# Design review of a minibinder against Listeria DMP19

The starting design was a 69-residue minibinder that laid three helices against a largely helical surface of the DNA mimic protein DMP19 C-terminal domain-containing protein from Listeria.

Target sequence: MTYDEFTELAQSFLKKDSEGQPLTNGEKLIVAQYTYEDYVPMDGILLTYYNFNAEMLDLLIEAYTKLDDKENLELIESFAKWAEKINRDEDYSTVMAKLSDEDLEFLDNISDNYPLGEEESYSNILLEE

Starting design: PFAELMRLFRRLPDEDRMAVLRANRAILERVARELAANGISGKRGQRIVREARDILFEIFGEYVRRKLQ

Backbone model:
């Protein structure tokens, strides 16, 4: 499917969720991929992590494993390992103030290296299960 | 509106897109660090970062629309 078809699909599931309707696991995976690919480039991976639910990383690992996307999976897993040293219960500003220049460079590298999907590159395989 | 803006960003040349995205992230990171340096944290700090993000979204959105005309 195209990027536009993918974003329309993901937005319909976000609306469904906002109206209190439960999402299937496949619908959650689509939303997680959309959230990562559209928010991380703009907000950075750390702010995105703070703005979305705690299960986002597990969903992303599952999604990109099913998609066989080794590059995104490596980025997400490296962030997940790095994130073990922060306390998500602390606020974003407090965590940011503690980061070294090396931490900032690490986070920027992840946020810059997300793959920008091309037209017809999006799969609906996540919904099949 | 966010997905609409990201569609516009996808239409920029790669160099211009990366420059805007990096600038947006750098400003948000600076806002967060300045809030902490001034003792503004917790829900108040998070709300201010979110408000700054919304303002930047409008500013960079307008820039992208002009660039693509």
């Amino acid at each position: 499917m195209t990027y536009d078809e993918f974003t329309e699909l993901a937005q319909s599931f976000l609306k469904k969720d906002s109206e209190g309707q439960p999402l299937t696991n496949g619908e959650k995976l689509i939303v997680a991929q959309y959230t990562y690919e559209d928010y991380v480039p703009m907000d950075g991976i750390l702010l995105t992590y703070y703005n979305f639910n705690a299960e986002m990383l597990d969903l992303l690992i599952e999604a990109y494993t099913k998609l066989d996307d080794k590059e995104n999976l490596e980025l997400i897993e490296s962030f997940a390992k790095w994130a073990e040293k922060i306390n998500r219960d602390e606020d974003y500003s407090t965590v940011m103030a503690k980061l070294s220049d090396e931490d900032l460079e690490f986070l920027d590298n992840i946020s810059d290296n997300y793959p920008l999907g091309e037209e017809e590159s999006y799969s609906n395989i996540l919904l099949e299960e | 509106p966010f997905a609409e803006l990201m569609r516009l960003f996808r239409r920029l040349p790669d160099e211009d897109r990366m420059a805007v995205l990096r600038a947006n992230r750098a400003i948000l990171e600076r806002v967060a660090r300045e809030l902490a340096a001034n003792g503004i944290s917790g829900k108040r700090g998070q709300r201010i970062v979110r408000e700054a993000r919304d303002i930047l979204f409008e500013i960079f959105g307008e820039y992208v629309r002009r660039k693509l005309q």

All structures and outcomes here were computed, and none was tested by experiment.

The binder's first helix lay against the target's Tyr3, Asp4, Asp38 and Met42. Its second ran from the target's Leu116 and Asp112, past Pro41 and Met42, to Tyr92, Ser93 and Met96. The following loop reached the target's Asp91, and the third helix returned over its Leu47 and Asp43.

## G45A and R53Q

Both swaps fell in the binder's third helix, where Gly45 grazed the target's Ser93, and Arg53 rested against its Tyr39 and formed a salt bridge with its Asp43. Predicted binding improved relative to the starting design, and both swaps were carried forward.

Gln53 hydrogen-bonded to the target's Asp43 and lay against Leu47, while Ala45 stayed peripheral. The binder's Arg17 and Leu21 also gained contact with the target's Tyr114. Alanine may have steadied the helix, or glutamine may have fitted better, but their effects were not separated.

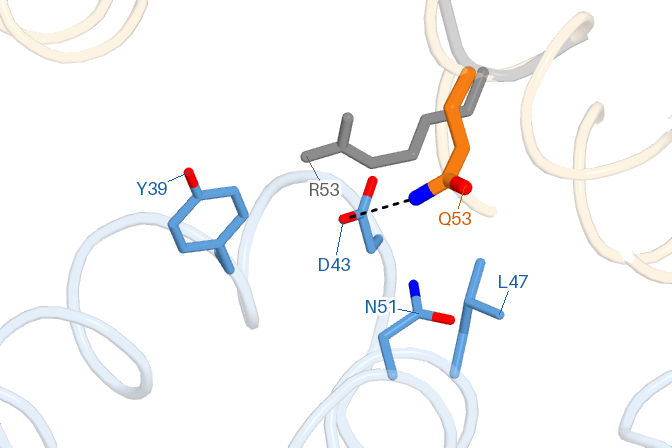
R53Q beside the target's Tyr39, Asp43, Leu47 and Asn51, with the old side chain gray, the new one orange and target residues blue. The close-ups each come from a single predicted structure, whose polar contacts are dashed; the description keeps to bonds found in a majority of the models.

## R7H and L28K

Arg7, in the binder's first helix, touched the target's Tyr3 and formed a salt bridge with Asp4. Leu28, in the second, brushed the target's Met42, Asp43 and Leu47. Following these swaps, the target was predicted to be bound far worse than by the best design so far, and neither was kept.

His7 had a hydrogen bond in place of the salt bridge. Lys28 paired with the target's Asp43, but the binder's Val49 lost the target's Leu47 and Tyr92. Either the weaker pairing or a charge inserted among hydrophobic residues could have been responsible.

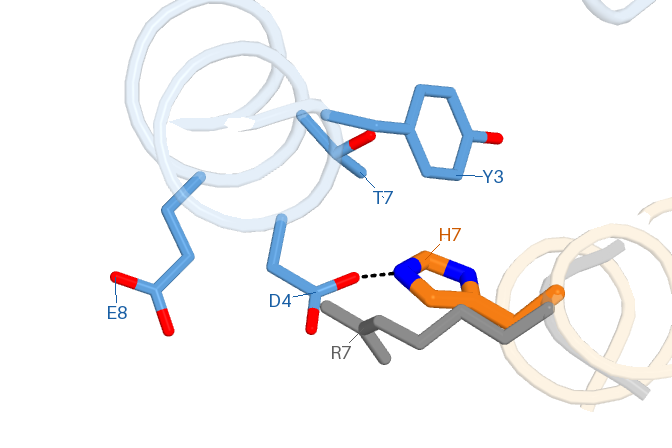
R7H with the target's Tyr3, Asp4, Thr7 and Glu8.

## L21E

Leu21, in the binder's second helix, sat against the target's Pro41, Met42 and Tyr114. Against this target, L21E made for a worse predicted binder and was dropped.

Glu21 retained only the target's Pro41, against which the binder's Arg25 no longer packed. A carboxylate probably covered this largely nonpolar patch less well than leucine.

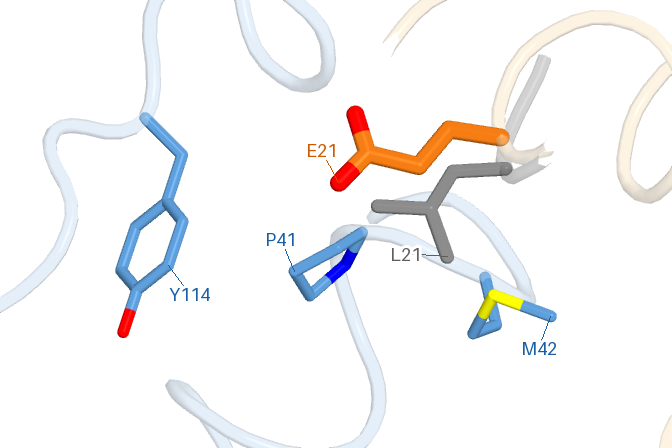
L21E with the target's Pro41, Met42 and Tyr114.

## A32Q and Q46K

The binder's Ala32, in the second helix, nestled among the target's Tyr92, Ser93 and Met96, while Gln46, in the third, touched the target's Asp91. Predicted affinity went sharply down, and the pair was discarded.

The variant could not be placed reliably on the target, so its contacts were unknown. Glutamine may have been too large for alanine's space, although Q46K could also have contributed.

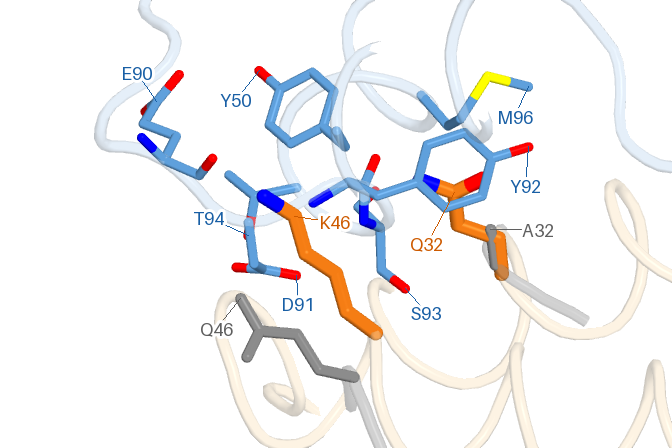
Q46K and A32Q laid onto the earlier design's pose, with the target's Tyr50, Glu90, Asp91, Tyr92, Ser93, Thr94 and Met96.

## M6A and N24L

Met6, in the binder's first helix, touched the target's Asp38. Asn24, in the second, lay against the target's Met42 and hydrogen-bonded to its backbone. With these swaps, affinity was expected to decrease, and neither was retained.

Both new residues kept their neighbours, but leucine's side chain could not make the hydrogen bond. That loss, or the smaller surface of Ala6, may have outweighed new contacts from the binder's Leu5 and Phe57 to the target's Met42.

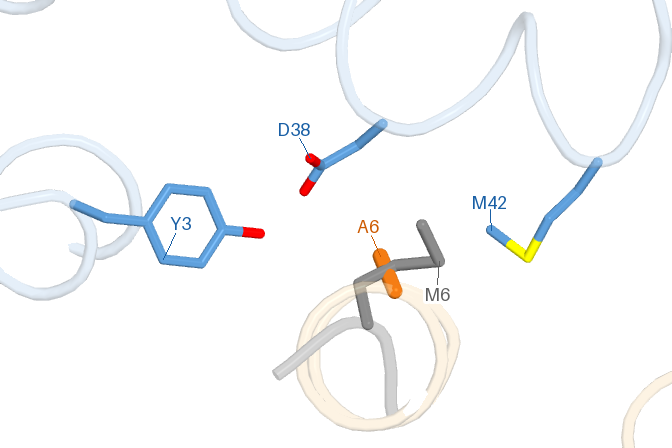
M6A with the target's Tyr3, Asp38 and Met42.

## F9L and A32I

The binder's Phe9, in the first helix, leaned on the target's Met42, and its Ala32 faced the target's Tyr92, Ser93 and Met96. The swaps left a much weaker binder in the prediction and were set aside.

Leu9 scarcely reached the target's Met42, and Ile32 lost Ser93. The binder's Val49 and Gln53 both came off the target's Leu47. A bulky, branched isoleucine may have propped the helices away, though this variant did not isolate it.

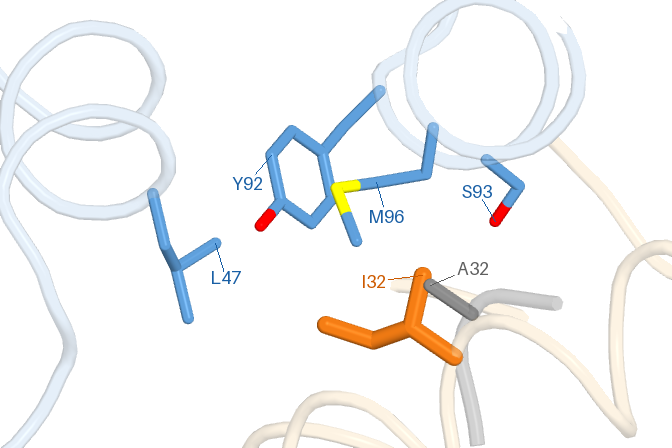
A32I with the target's Leu47, Tyr92, Ser93 and Met96.

## L21E and S41T

This variant replaced the binder's Leu21, which covered the target's Pro41, Met42 and Tyr114, and its loop residue Ser41, which skimmed the target's Asp91 and Thr94. Predicted binding was about unchanged relative to the best design so far, which stayed in place.

Glu21 again lost the target's Met42 but this time hydrogen-bonded to Tyr114. The binder's Arg10 and Arg25 gained salt bridges to the target's Asp38 and Asp108, respectively, perhaps offsetting the lost packing. Thr41 remained marginal, so its contacts did not explain the difference from L21E alone.

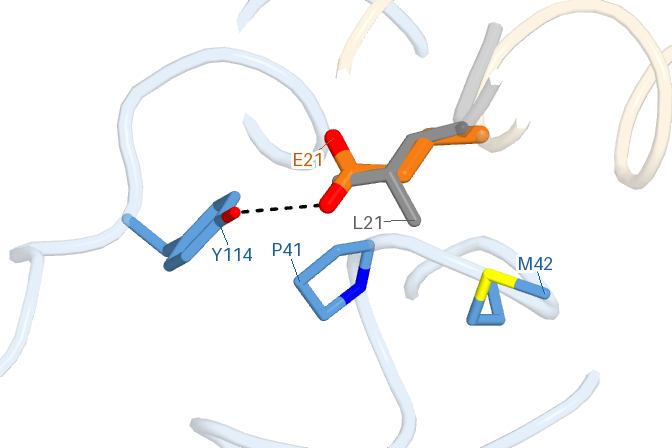
L21E in the paired variant, with the target's Pro41, Met42 and Tyr114.

## L35Y

Leu35, late in the binder's second helix, made only glancing contact with the target's Ser93. Following L35Y, the target was modelled as bound worse than by the best design so far, so leucine stayed.

Tyr35 found no lasting partner, and the binder's Gln53 lost the target's Leu47, although its Arg33 and Ala36 regained contacts. The large ring may have shifted how the helices sat.

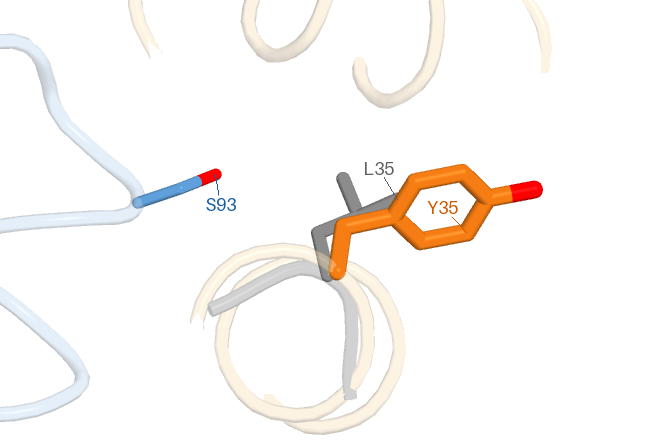
L35Y with the target's Ser93.

## A32L

Here the binder's Ala32, cradled by the target's Tyr92, Ser93 and Met96, was changed alone. A32L made for a far worse predicted binder and was rejected.

No dependable bound arrangement emerged. This single swap suggested that the site had little room beyond a methyl group, consistent with the glutamine and isoleucine variants.

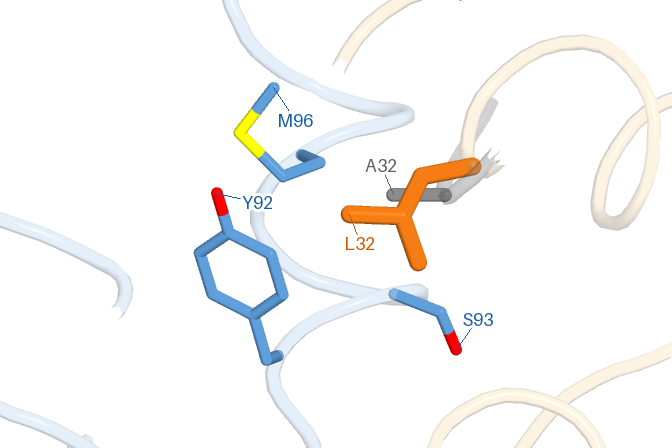
A32L with the target's Tyr92, Ser93 and Met96.

## A32I and A36R

The binder's Ala32 met the target's Tyr92, Ser93 and Met96, and Ala36, one turn along, lightly touched the target's Ser93 and Ala97. Computed affinity fell steeply, and both alanines were retained.

Again the binder's placement was too uncertain to read contacts from. Crowding at position 32 was the simplest inference, leaving the effect of Arg36 unresolved.

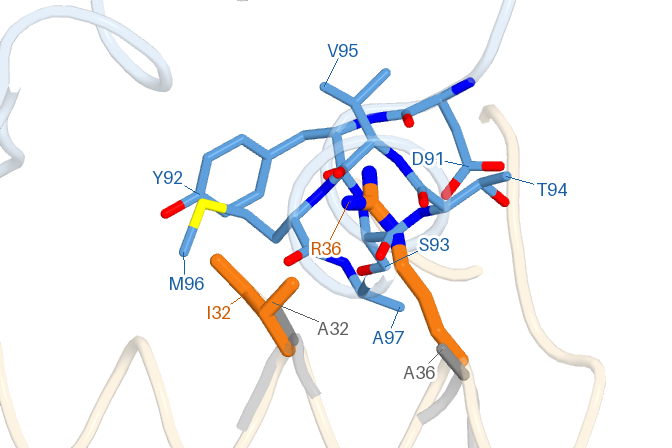
A32I and A36R laid onto the earlier design's pose, with the target's Asp91 through Ala97.

## F57Y

Phe57, in the binder's third helix, had no persistent contact with the target. With F57Y, affinity was expected to increase, and the swap was carried forward.

Tyr57 lay against the target's Met42 and hydrogen-bonded to Asp43. The added hydroxyl probably anchored the ring at a spot where a nonpolar side chain adjoined an acidic one.

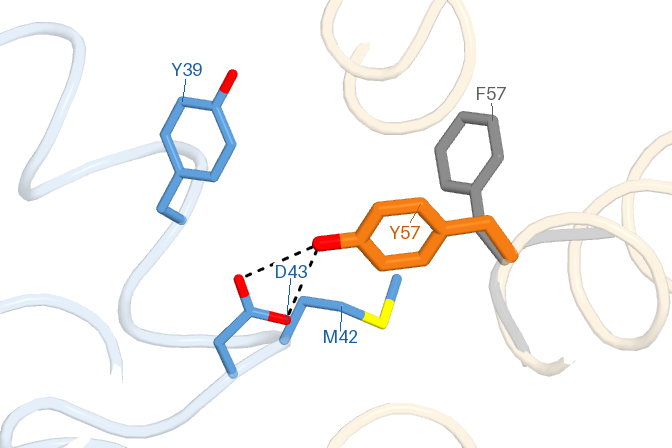
F57Y with the target's Tyr39, Met42 and Asp43.

## K43E

Lys43, at the start of the binder's third helix, did not steadily engage the target. K43E left the design a stronger predicted binder and was adopted.

Glu43 found no partner either, so contacts did not explain the gain. Glutamate often stabilizes the amino-terminal end of a helix, which may have mattered despite the target's acidity.

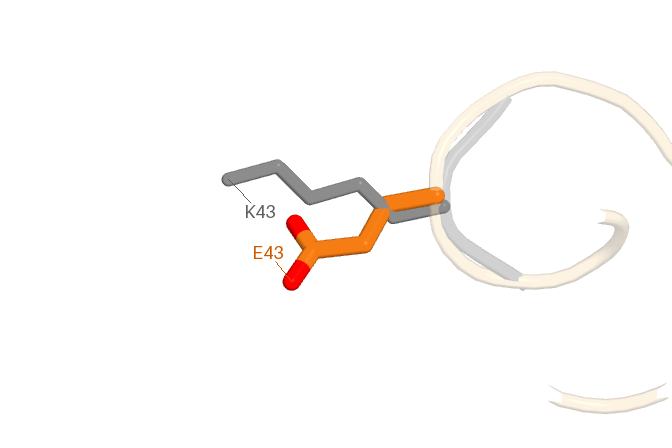
K43E, with no target residue close enough to be drawn.

## L35T and Q46N

The binder's Leu35 grazed the target's Ser93, and its Gln46 rested on the target's Asp91. Modelled binding improved relative to the best design so far, and both swaps were kept.

Thr35 settled against the target's Ser93, whereas Asn46 only brushed Asp91 and Tyr92. A small polar side chain may have suited the serine better than leucine or tyrosine, but neither swap was tried alone.

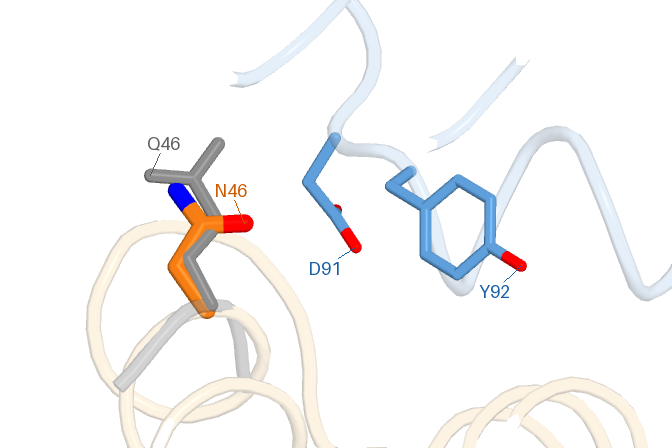
Q46N with the target's Asp91 and Tyr92.

## S41R

Ser41, in the binder's loop, lay just within reach of the target's Asp91 and Thr94. Following S41R, the target was predicted to be bound about as well as by the best design so far, and serine stayed.

Arg41 hydrogen-bonded to the target's Thr94. At the interface's edge, that bond may only have repaid the cost of ordering a long side chain.

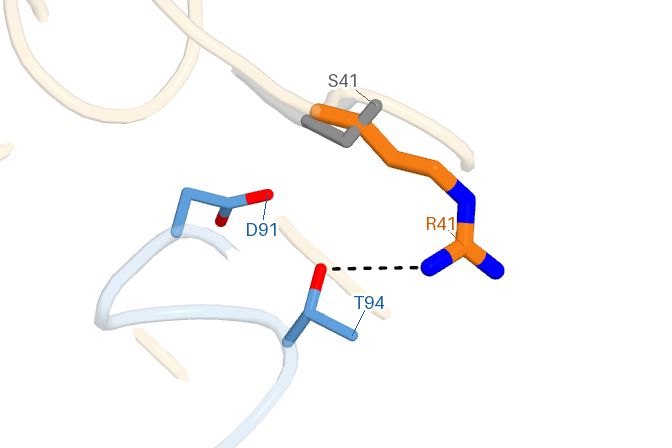
S41R with the target's Asp91 and Thr94.

## E34R and Y57R

Glu34, in the binder's second helix, had no stable target contact, while its Tyr57 engaged the target's Met42 and Asp43. The pair made for an essentially unchanged binder in the prediction and was not adopted.

Arg57 kept the target's Met42 and formed a salt bridge with Asp43, while Arg34 remained unengaged. Arginine plausibly did tyrosine's job, although opposing effects of the swaps could not be excluded.

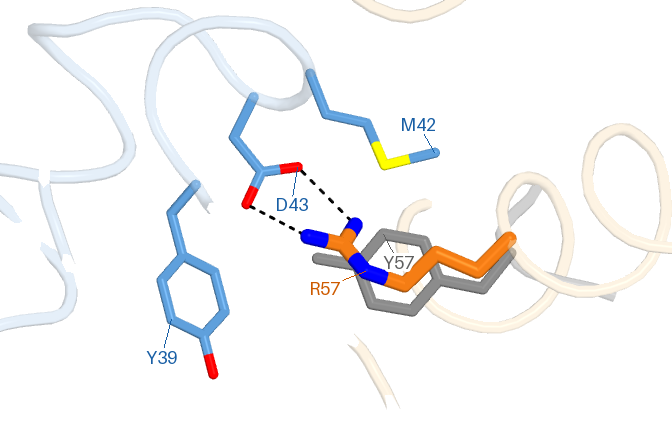
Y57R with the target's Tyr39, Met42 and Asp43.

## F9L and L21F

The binder's Phe9 and Leu21 both touched the target's Met42, with Leu21 also covering Pro41 and Tyr114. Predicted affinity went up, and both swaps were carried forward.

Phe21 held the same patch, while Leu9 hardly met the target. New hydrogen bonds joined the binder's Arg10, Asn24 and Gln53 to the target's Tyr114, Asp43 and Asn51, respectively. An aromatic ring may have suited the proline and tyrosine, with Leu9 making room, but the credit belonged to the pair.

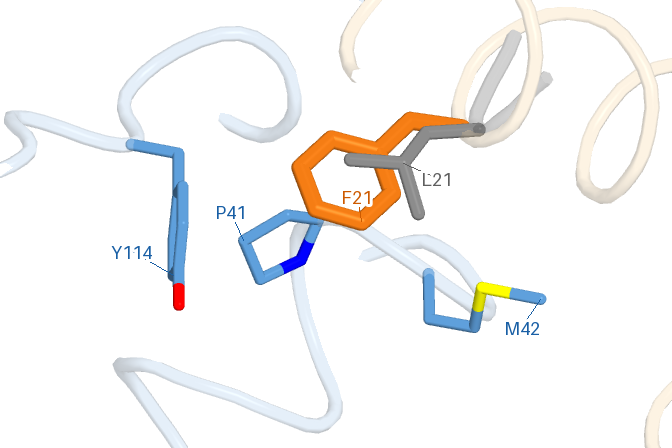
L21F with the target's Pro41, Met42 and Tyr114.

## The final design and what the target wanted

The best design overall carried F9L, L21F, L35T, K43E, G45A, Q46N, R53Q and F57Y. It was predicted to bind far better than the start, with a confidently modelled interface.

Final sequence: PFAELMRLLRRLPDEDRMAVFRANRAILERVARETAANGISGERANRIVREAQDILYEIFGEYVRRKLQ

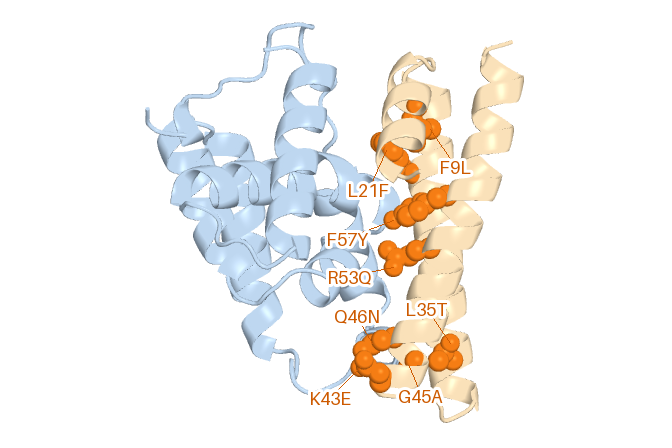
The final complex, with the target pale blue, the binder pale orange and side chains that differ from the start as orange spheres.

The predictions favored nonpolar cover for the target's Pro41, Met42 and Tyr114, best supplied by the binder's Phe21 in combination with Leu9. Next to that patch, they favored hydrogen-bond donors around the target's Asp43: the binder's Asn24, Gln53 and Tyr57, with arginine apparently tolerated at 57.

The binder's Arg7, Arg22 and Arg25 paired with the acidic surface at the target's Asp4, Asp108 and Asp112, although Arg22 and Arg25 were never varied. Extra positive charge brought no predicted gain in the variants that added it. The binder's Val49 and Gln53 covered the target's Leu47, and every variant seen to lose either contact fared worse.

Opposite the target's Tyr92, Ser93 and Met96, the predictions favored small binder residues: alanine at 32 and, less certainly, threonine at 35. They disfavored tyrosine at 35, glutamate alone at 21, and the pairs R7H with L28K and M6A with N24L. The clearest thing to avoid was a larger side chain at 32, since every variant carrying one was predicted to bind far worse.